The target was a cyclase.

Target sequence: MFTLQIEHGIKDFGMWKSAYDADPLGREASGVRAERVFRPVGEEHYVVLDLDFATQAEAEQFLGRLKAQVWSAPSVSPALAGGPKTRIVEQLIASRQSQ

Starting nanobody, numbered sequentially along the chain: QVQLVESGGGSVQAGGSLRLSCAASGQTLSSYVNGWFRQAPGKEREGVAALFYRYGRTYYADSVKGRFTVSLDNAKNTVYLQMNSLKPEDTALYYCAAMSLSGLSGGGEDSDDYWGQGTQVTVSA

Structure prediction before any mutation:
Amino acid sequence: MFTLQIEHGIKDFGMWKSAYDADPLGREASGVRAERVFRPVGEEHYVVLDLDFATQAEAEQFLGRLKAQVWSAPSVSPALAGGPKTRIVEQLIASRQSQ
Amino acid sequence: QVQLVESGGGSVQAGGSLRLSCAASGQTLSSYVNGWFRQAPGKEREGVAALFYRYGRTYYADSVKGRFTVSLDNAKNTVYLQMNSLKPEDTALYYCAAMSLSGLSGGGEDSDDYWGQGTQVTVSA
Repeated sequence: MFTLQIEHGIKDFGMWKSAYDADPLGREASGVRAERVFRPVGEEHYVVLDLDFATQAEAEQFLGRLKAQVWSAPSVSPALAGGPKTRIVEQLIASRQSQ
Repeated sequence: QVQLVESGGGSVQAGGSLRLSCAASGQTLSSYVNGWFRQAPGKEREGVAALFYRYGRTYYADSVKGRFTVSLDNAKNTVYLQMNSLKPEDTALYYCAAMSLSGLSGGGEDSDDYWGQGTQVTVSA
């Protein structure tokens, strides 16, 4: 289990949610198995997002598509101006609370 | 490189209608997410409506659903906000914005977002 962790600022949650729901890259078709959207406590203009994948390759491919098609900058790296922060993590310990 | 000019604001009595316009020079507005925001005195700016032209989607804040309609006239490169059944609580400074998806997500290194200067809407009882 691999999770693509994303966090970034937003101008308005409703507008962001509408764009997120449009699903321009096709999250399910790209291998996203579960998604969780969070707000840092007290931060109305920020989101934290977890996208779960079965494989590292699926997570990396989806992140590459996000950078190229959603977050792309014409001539300069998107990461320079405080753009989205991303990390891909591997699950090492699973929950034991399943029945 | 995109300049946005709002117009159509003014004073109206409750129940009335106004049509805001946001005319663009430079880039074609259909390539952007076209949004309307408003800010009342002492309040934070809030999103009101957005047109996701390339996705065929619209967004409306709950407070304006059924009363406001956003549209784009490509020939005039102009976005409209039709405001019907206006209420005193709609009184605010209204801004149009042309935003990229990266601008909505806080991504993108450049501000591909362009903002108008705002137009005042005042709704009296």

All structures and binding outcomes here were predicted by computer, not measured.

## Round 1: CDR2 and CDR3

The binder was changed by R57P/Y59T/L104I. Its Arg57 had rested against the target's Asp21 and Ala22, Tyr59 against Gly14, Met15 and Ser18, and Leu104 against Met15. What followed for predicted binding was severe impairment. No reliable complex emerged, so the blame could not be divided, and the starting design remained the current lead.

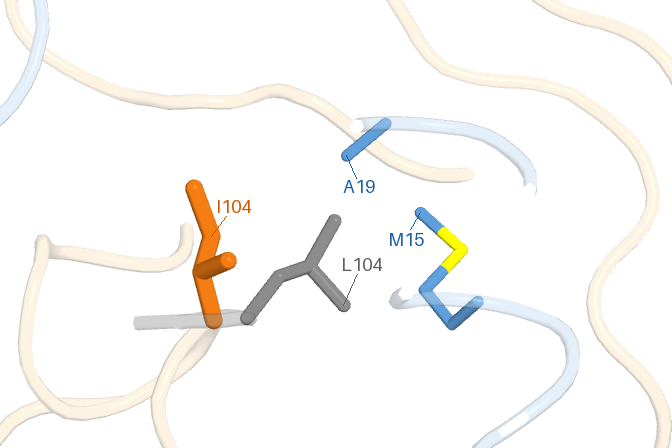
L104I beside target Met15 and Ala19, with the old side chain gray, the new one orange and target residues blue. The close-ups each come from a single predicted structure, whose polar contacts are dashed; only those that persist from model to model count as bonds in the text.

## Round 2: Position 59

Y59H replaced the CDR2 ring lying across the target's helical Gly14, Met15 and Ser18. The variant was predicted to be less able to bind, and was dropped. Histidine kept those contacts and added hydrogen bonds to Ser18 and the Gly14 backbone. This patch probably valued a broad, nonpolar ring face more than extra polar bonds, which must compete with water.

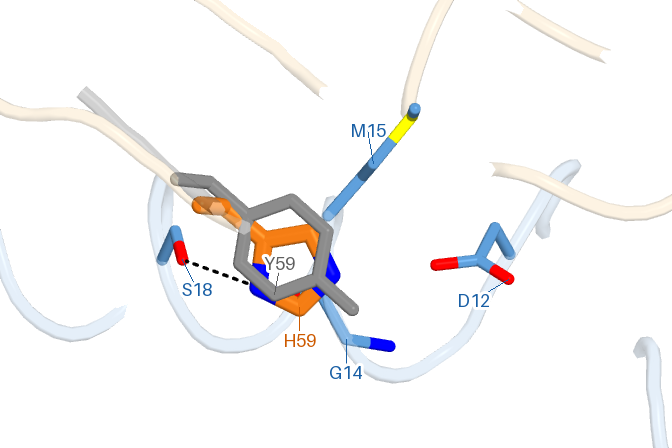
Y59H with target Asp12, Gly14, Met15 and Ser18.

## Round 3: Two CDR2 rings

F52W/Y59F altered the binder's Phe52, which lay on target Ser18 and Ala19, and Tyr59, on Gly14, Met15 and Ser18. With both introduced, the modelled complex was much weaker, and the current lead stood. No dependable pose was found. Tryptophan may have been too bulky against the helix, but neither change was tested alone.

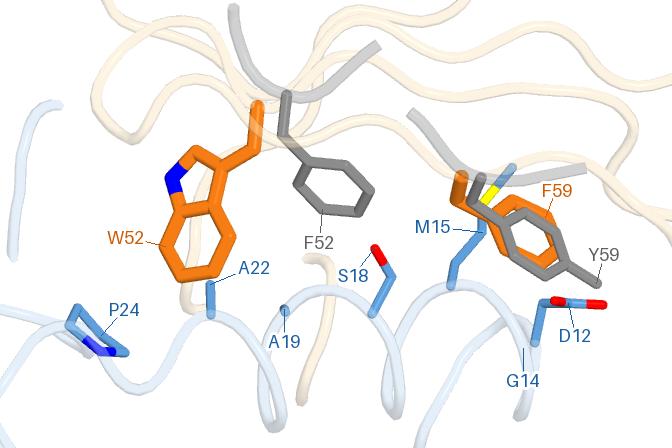
F52W/Y59F near target Gly14, Met15, Ser18 and Ala19.

## Round 4: Positions 57, 104 and 107

R57P/L104N/G107N replaced the binder's Arg57, on target Asp21 and Ala22, Leu104, on Met15, and Gly107, which had no lasting contact. The set was predicted to be highly detrimental to binding and was discarded. The binder could not be placed reliably. As in round 1, a backbone-constraining proline at 57 accompanied the loss of Leu104, leaving both suspect.

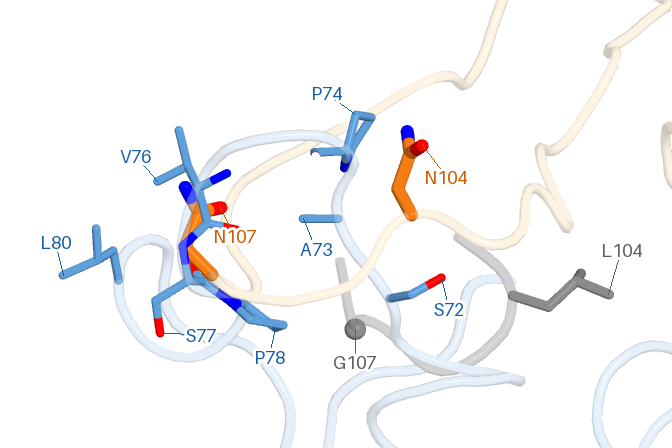
L104N/G107N laid onto the earlier design's pose, near target Ser72, Val76, Pro78 and Leu80.

## Round 5: Two CDR3 serines

The binder was changed by S102A/S105L. Its Ser102 had touched target Trp71, while Ser105 lay against His8 and hydrogen-bonded to it through the backbone. Predicted binding was enhanced, and this became the current lead.

Leu105 kept the His8 bond, added a backbone bond with target Trp71 and nestled among Ala19, Tyr20, Pro24 and Val70. Ala102 only grazed the target. Nearby, binder Leu101 reached target Ala19 and Pro24, although Leu104 left Met15 and Gly103 lost its bond to Lys11. Filling a hydrophobic pocket with leucine was the likeliest benefit, though the two changes were not separated.

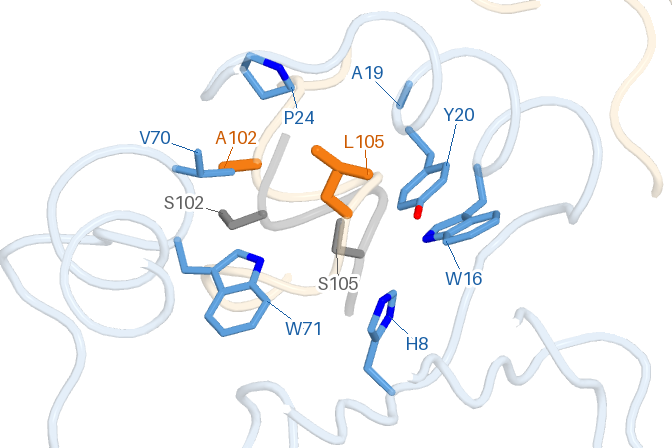
S102A/S105L among target His8, Trp16, Ala19, Tyr20, Pro24, Val70 and Trp71.

## Round 6: Positions 59 and 104

Y59V/L104V shortened the binder's Tyr59, on target Gly14, Met15 and Ser18, and Leu104, now on Ala19. The variant was expected to bind less well and was not kept. Val59 touched the same residues, Val104 reached both Met15 and Ala19, and binder Leu105 gained contact with target Trp16. The contacts did not explain the decline, though valine may have covered the helix less fully than a ring.

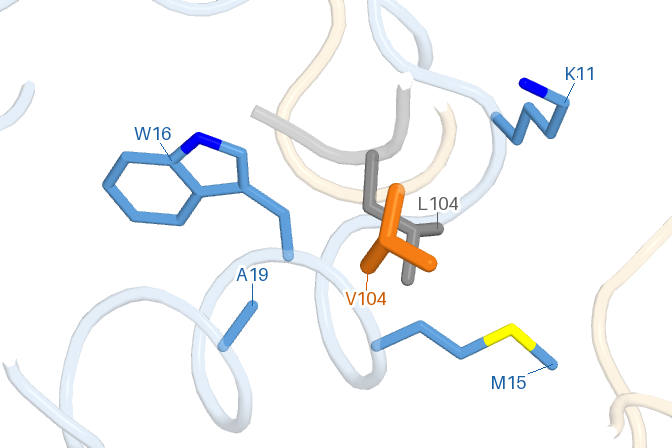
L104V with target Lys11, Met15, Trp16 and Ala19.

## Round 7: Position 105

L105N put a similarly sized polar side chain where the binder's leucine had met target Ala19, Tyr20, Pro24 and Val70. The predicted complex was weaker, so leucine stayed. Asparagine held on to target His8 and hydrogen-bonded to Trp16, but gave up that hydrophobic packing and the Trp71 bond. Binder Leu101 and Leu104 also lost their contacts. This single change suggested that the pocket needed nonpolar bulk.

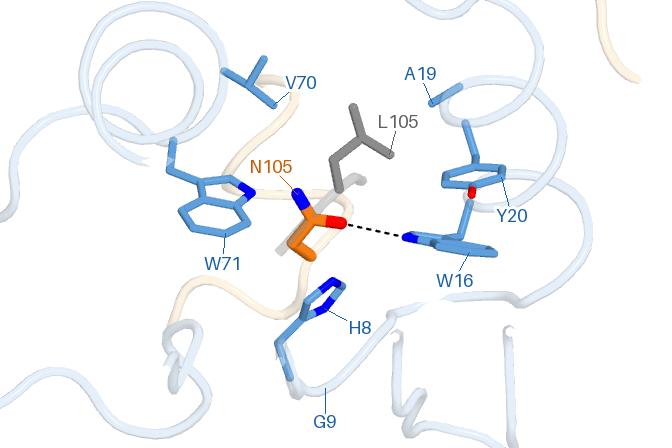
L105N with target His8, Trp16, Ala19, Tyr20, Val70 and Trp71.

## Round 8: Position 101

L101M exchanged the CDR3 leucine resting on target Ala19 and Pro24. It was predicted to be beneficial for binding and gave the new current lead. Methionine kept both contacts, and the neighboring binder Ala102 settled against target Trp71. A flexible, unbranched chain may have let the loop seat better while keeping the patch hydrophobic.

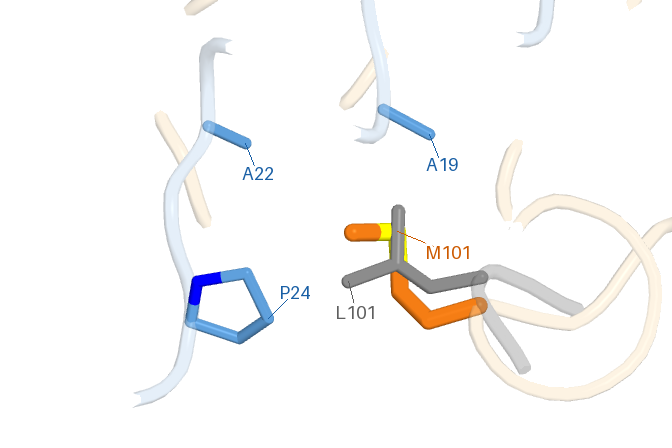
L101M beside target Ala19, Ala22 and Pro24.

## Round 9: Positions 57, 105 and 113

The binder was changed by R57K/L105I/D113E. Its Arg57 had touched target Asp21 and Ala22, Leu105 had filled the pocket, now including Trp16, and Asp113 had formed a salt bridge with Lys11. A large impairment of binding was predicted, and the set was dropped.

The pose shifted, with Ile105 lying against target His8, Trp71 and Pro84 instead. Lys57 kept only Ala22, while Glu113 preserved the salt bridge. Isoleucine branches next to the backbone and perhaps fitted the pocket poorly, although the other changes could have contributed.

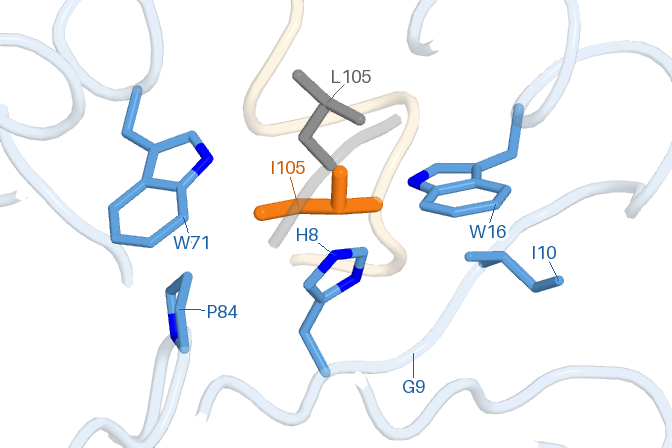
L105I with the old binder laid onto the new pose, near target His8, Gly9, Trp16, Trp71 and Pro84.

## Round 10: Positions 105 and 108

L105E/G108R placed charges at the binder's pocket leucine and at Gly108, whose backbone had bonded to that of target Gly82. The variant was predicted to be far less able to bind, and the current lead held. Glu105 touched target His8 and Trp16 and hydrogen-bonded to Trp71, but abandoned Ala19, Tyr20, Pro24 and Val70. Arg108 lay on Ala81 and Gly82 without the backbone bond. A charge probably suited the greasy pocket badly, though both losses may have mattered.

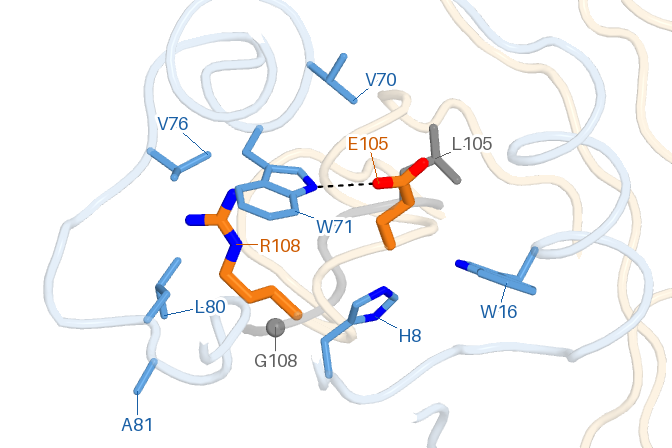
L105E/G108R near target His8, Trp16, Val70, Trp71, Leu80 and Ala81.

## Round 11: Positions 35 and 52

G35R/F52W enlarged the binder's Gly35, which had just brushed target Met15, and Phe52, on Ser18 and Ala19. When these were introduced, the computed complex was far weaker, and neither was kept. No trustworthy pose remained. Crowding against the helix was plausible, as in round 3, but arginine could equally have been responsible.

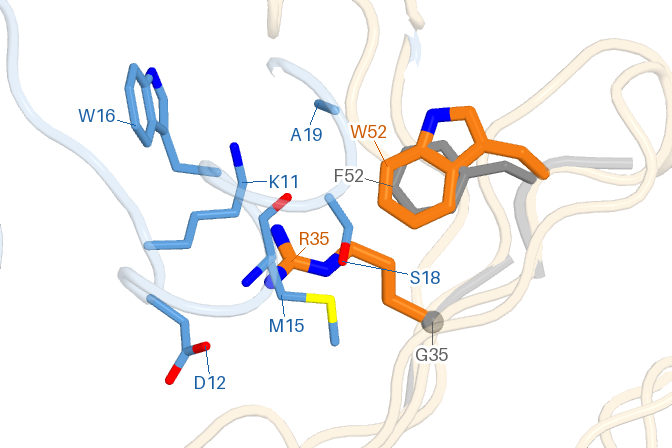
G35R/F52W laid onto the earlier design's pose, near target Lys11, Met15, Ser18 and Ala19.

## Round 12: All three CDRs

S31T/Y59F/E109D altered the binder's Ser31, which had no stable contact, Tyr59, on target Gly14, Met15 and Ser18, and Glu109, which skimmed Ala81. The combination was predicted to benefit binding and became the current lead.

Phe59 kept the helix contacts, while Thr31 and Asp109 hardly met the target. The gains lay elsewhere: binder Tyr32 hydrogen-bonded to the backbone of target Val76, Met99 reached Met15, and Asp112 reached Leu80. The loops may have settled more closely, but no one change could be credited. The result did point toward F52W as the problem in round 3.

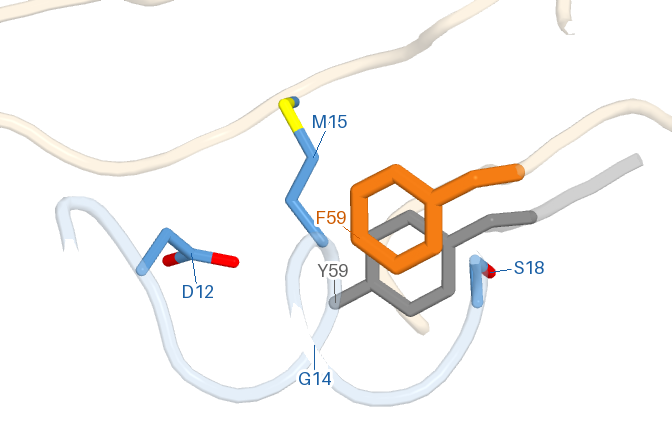
Y59F with target Asp12, Gly14, Met15 and Ser18.

## Round 13: Positions 32, 59 and 105

The binder was changed by Y32N/F59Y/L105V. Its Tyr32 had held target Val76, Phe59 had covered the helix, and Leu105 had filled the pocket. Predicted binding fell sharply, and the variant was set aside. Asn32 lost Val76, while Tyr59 kept the same helix contacts. Val105 retained only Trp16 and the His8 bond. Both shortened side chains probably lacked the necessary reach.

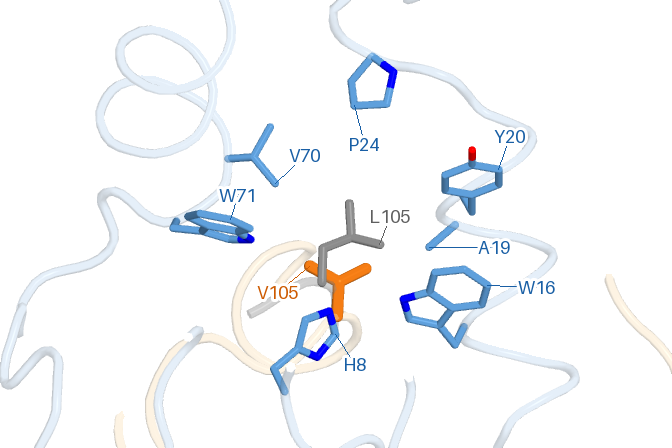
L105V among target His8, Trp16, Ala19, Tyr20, Pro24, Val70 and Trp71.

## Round 14: Positions 59 and 105

F59N/L105I replaced the binder's ring on target Gly14, Met15 and Ser18 and its leucine in the pocket. The variant was expected to bind much less well, leaving the current lead in place. It had no convincing pose. A polar residue at 59 and isoleucine at 105 both echoed earlier setbacks, so either might have been the cause.

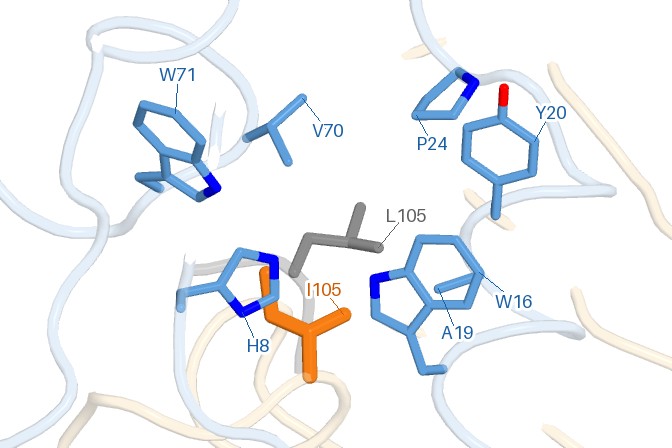
L105I near target His8, Trp16, Ala19, Tyr20, Val70 and Trp71.

## Round 15: Positions 32 and 105

Y32V/L105P removed the binder's tyrosine on target Val76 and the leucine whose backbone bonded to His8 and Trp71. The modelled complex was much weaker, and the pair was dropped. Its geometry was uncertain. Valine lacks tyrosine's hydroxyl, and proline cannot donate a backbone hydrogen bond, so both anchors may have suffered.

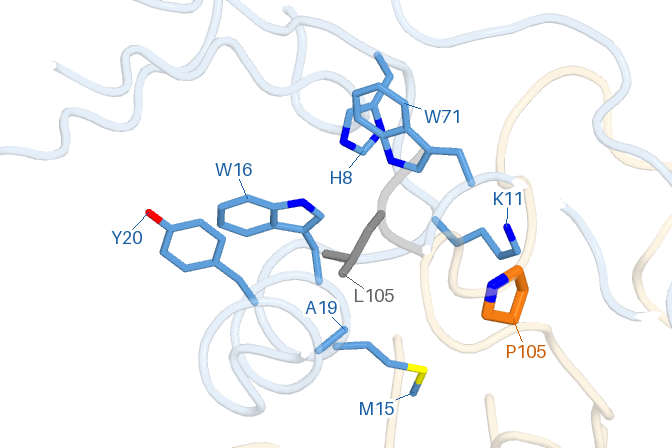
L105P laid onto the earlier design's pose, near target His8, Trp16, Ala19, Tyr20 and Trp71.

## Round 16: Positions 106 and 113

G106N/D113Y changed the binder's Gly106, which passed lightly by target His8, Trp71 and Pro84, among others, and Asp113, the salt-bridge partner of Lys11. The pair was predicted to be very detrimental to binding and was not adopted. No credible pose was obtained. Tyrosine removed the complementary charge, and asparagine may have crowded a narrow passage.

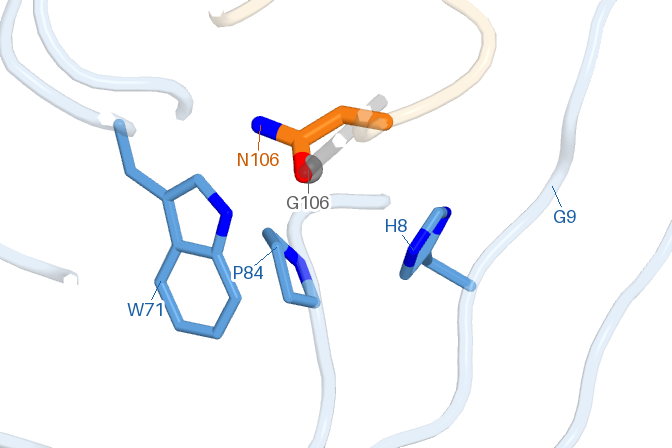
G106N near target His8, Gly9, Trp71 and Pro84.

## Round 17: Positions 108 and 113

The binder was changed by G108V/D113Y. Its Gly108 had by now formed a backbone bond with target Gly9, and Asp113 had paired with Lys11. What followed was a steep drop in predicted binding, so the current lead stayed. Again the binder could not be positioned reliably. The missing charge was common to this round and the previous one, but each also replaced a flexible glycine.

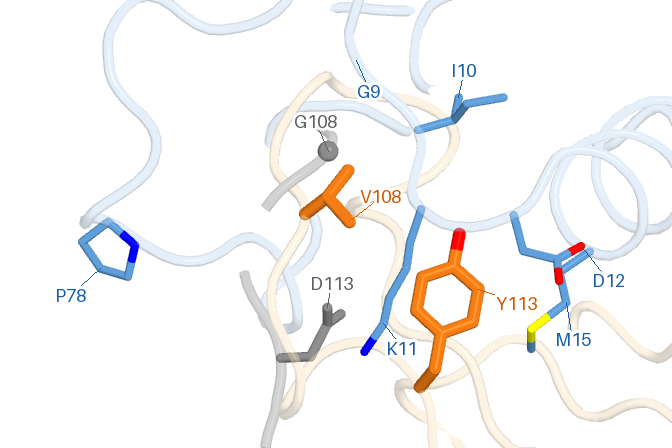
G108V/D113Y near target Gly9, Ile10, Lys11, Asp12, Met15 and Pro78.

## Round 18: Position 27

Q27L replaced a CDR1 glutamine that had rested on target Val76. The variant was predicted to be less able to bind and was not retained. Leu27 made no lasting contact, binder Leu105 lost target Trp16, and Asp112 lost a hydrogen bond to the Ala81 backbone. Glutamine's longer reach may have helped steady this edge of the interface.

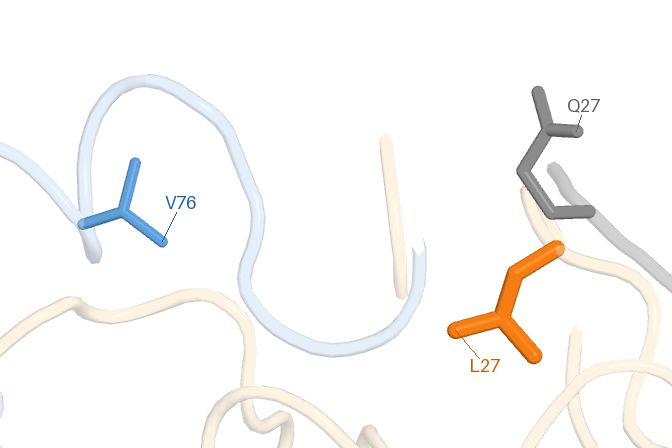
Q27L beside target Val76.

## What the predictions favored

The best design came from round 12. It carried S31T/Y59F/L101M/S102A/S105L/E109D and was predicted to bind far better than the start, with a confidently modelled interface.

Final sequence: QVQLVESGGGSVQAGGSLRLSCAASGQTLSTYVNGWFRQAPGKEREGVAALFYRYGRTFYADSVKGRFTVSLDNAKNTVYLQMNSLKPEDTALYYCAAMSMAGLLGGGDDSDDYWGQGTQVTVSA

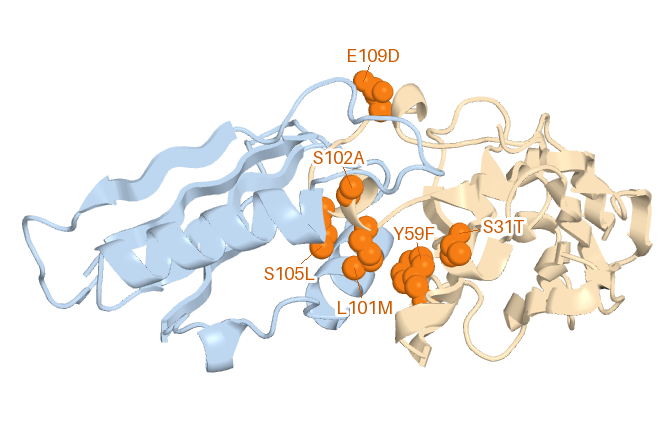
The whole final complex, with the target pale blue, the binder pale orange and side chains that differ from the start as orange spheres.

The predictions favored leucine at binder position 105, filling the pocket of target Trp16, Ala19, Tyr20, Pro24 and Val70, with backbone bonds to His8 and Trp71. Methionine at 101 suited the adjoining Ala19 and Pro24. Along the target's Gly14 to Ala22 helix, the best design used phenylalanines at 52 and 59, Arg57 and Leu104. Binder Asp113 paired with target Lys11, while Gln27 and Tyr32 held Val76.

The best-supported things to avoid were asparagine at 105, histidine at 59 and leucine at 27, each tested alone. Shorter, beta-branched, charged or proline replacements for Leu105 also fared poorly in the predictions, though only in combinations. The same caveat applied to tryptophan at 52, proline at 57, tyrosine at 113 and side chains added to the CDR3 glycines. Overall, the predictions favored well-fitted nonpolar packing over extra side-chain hydrogen bonds.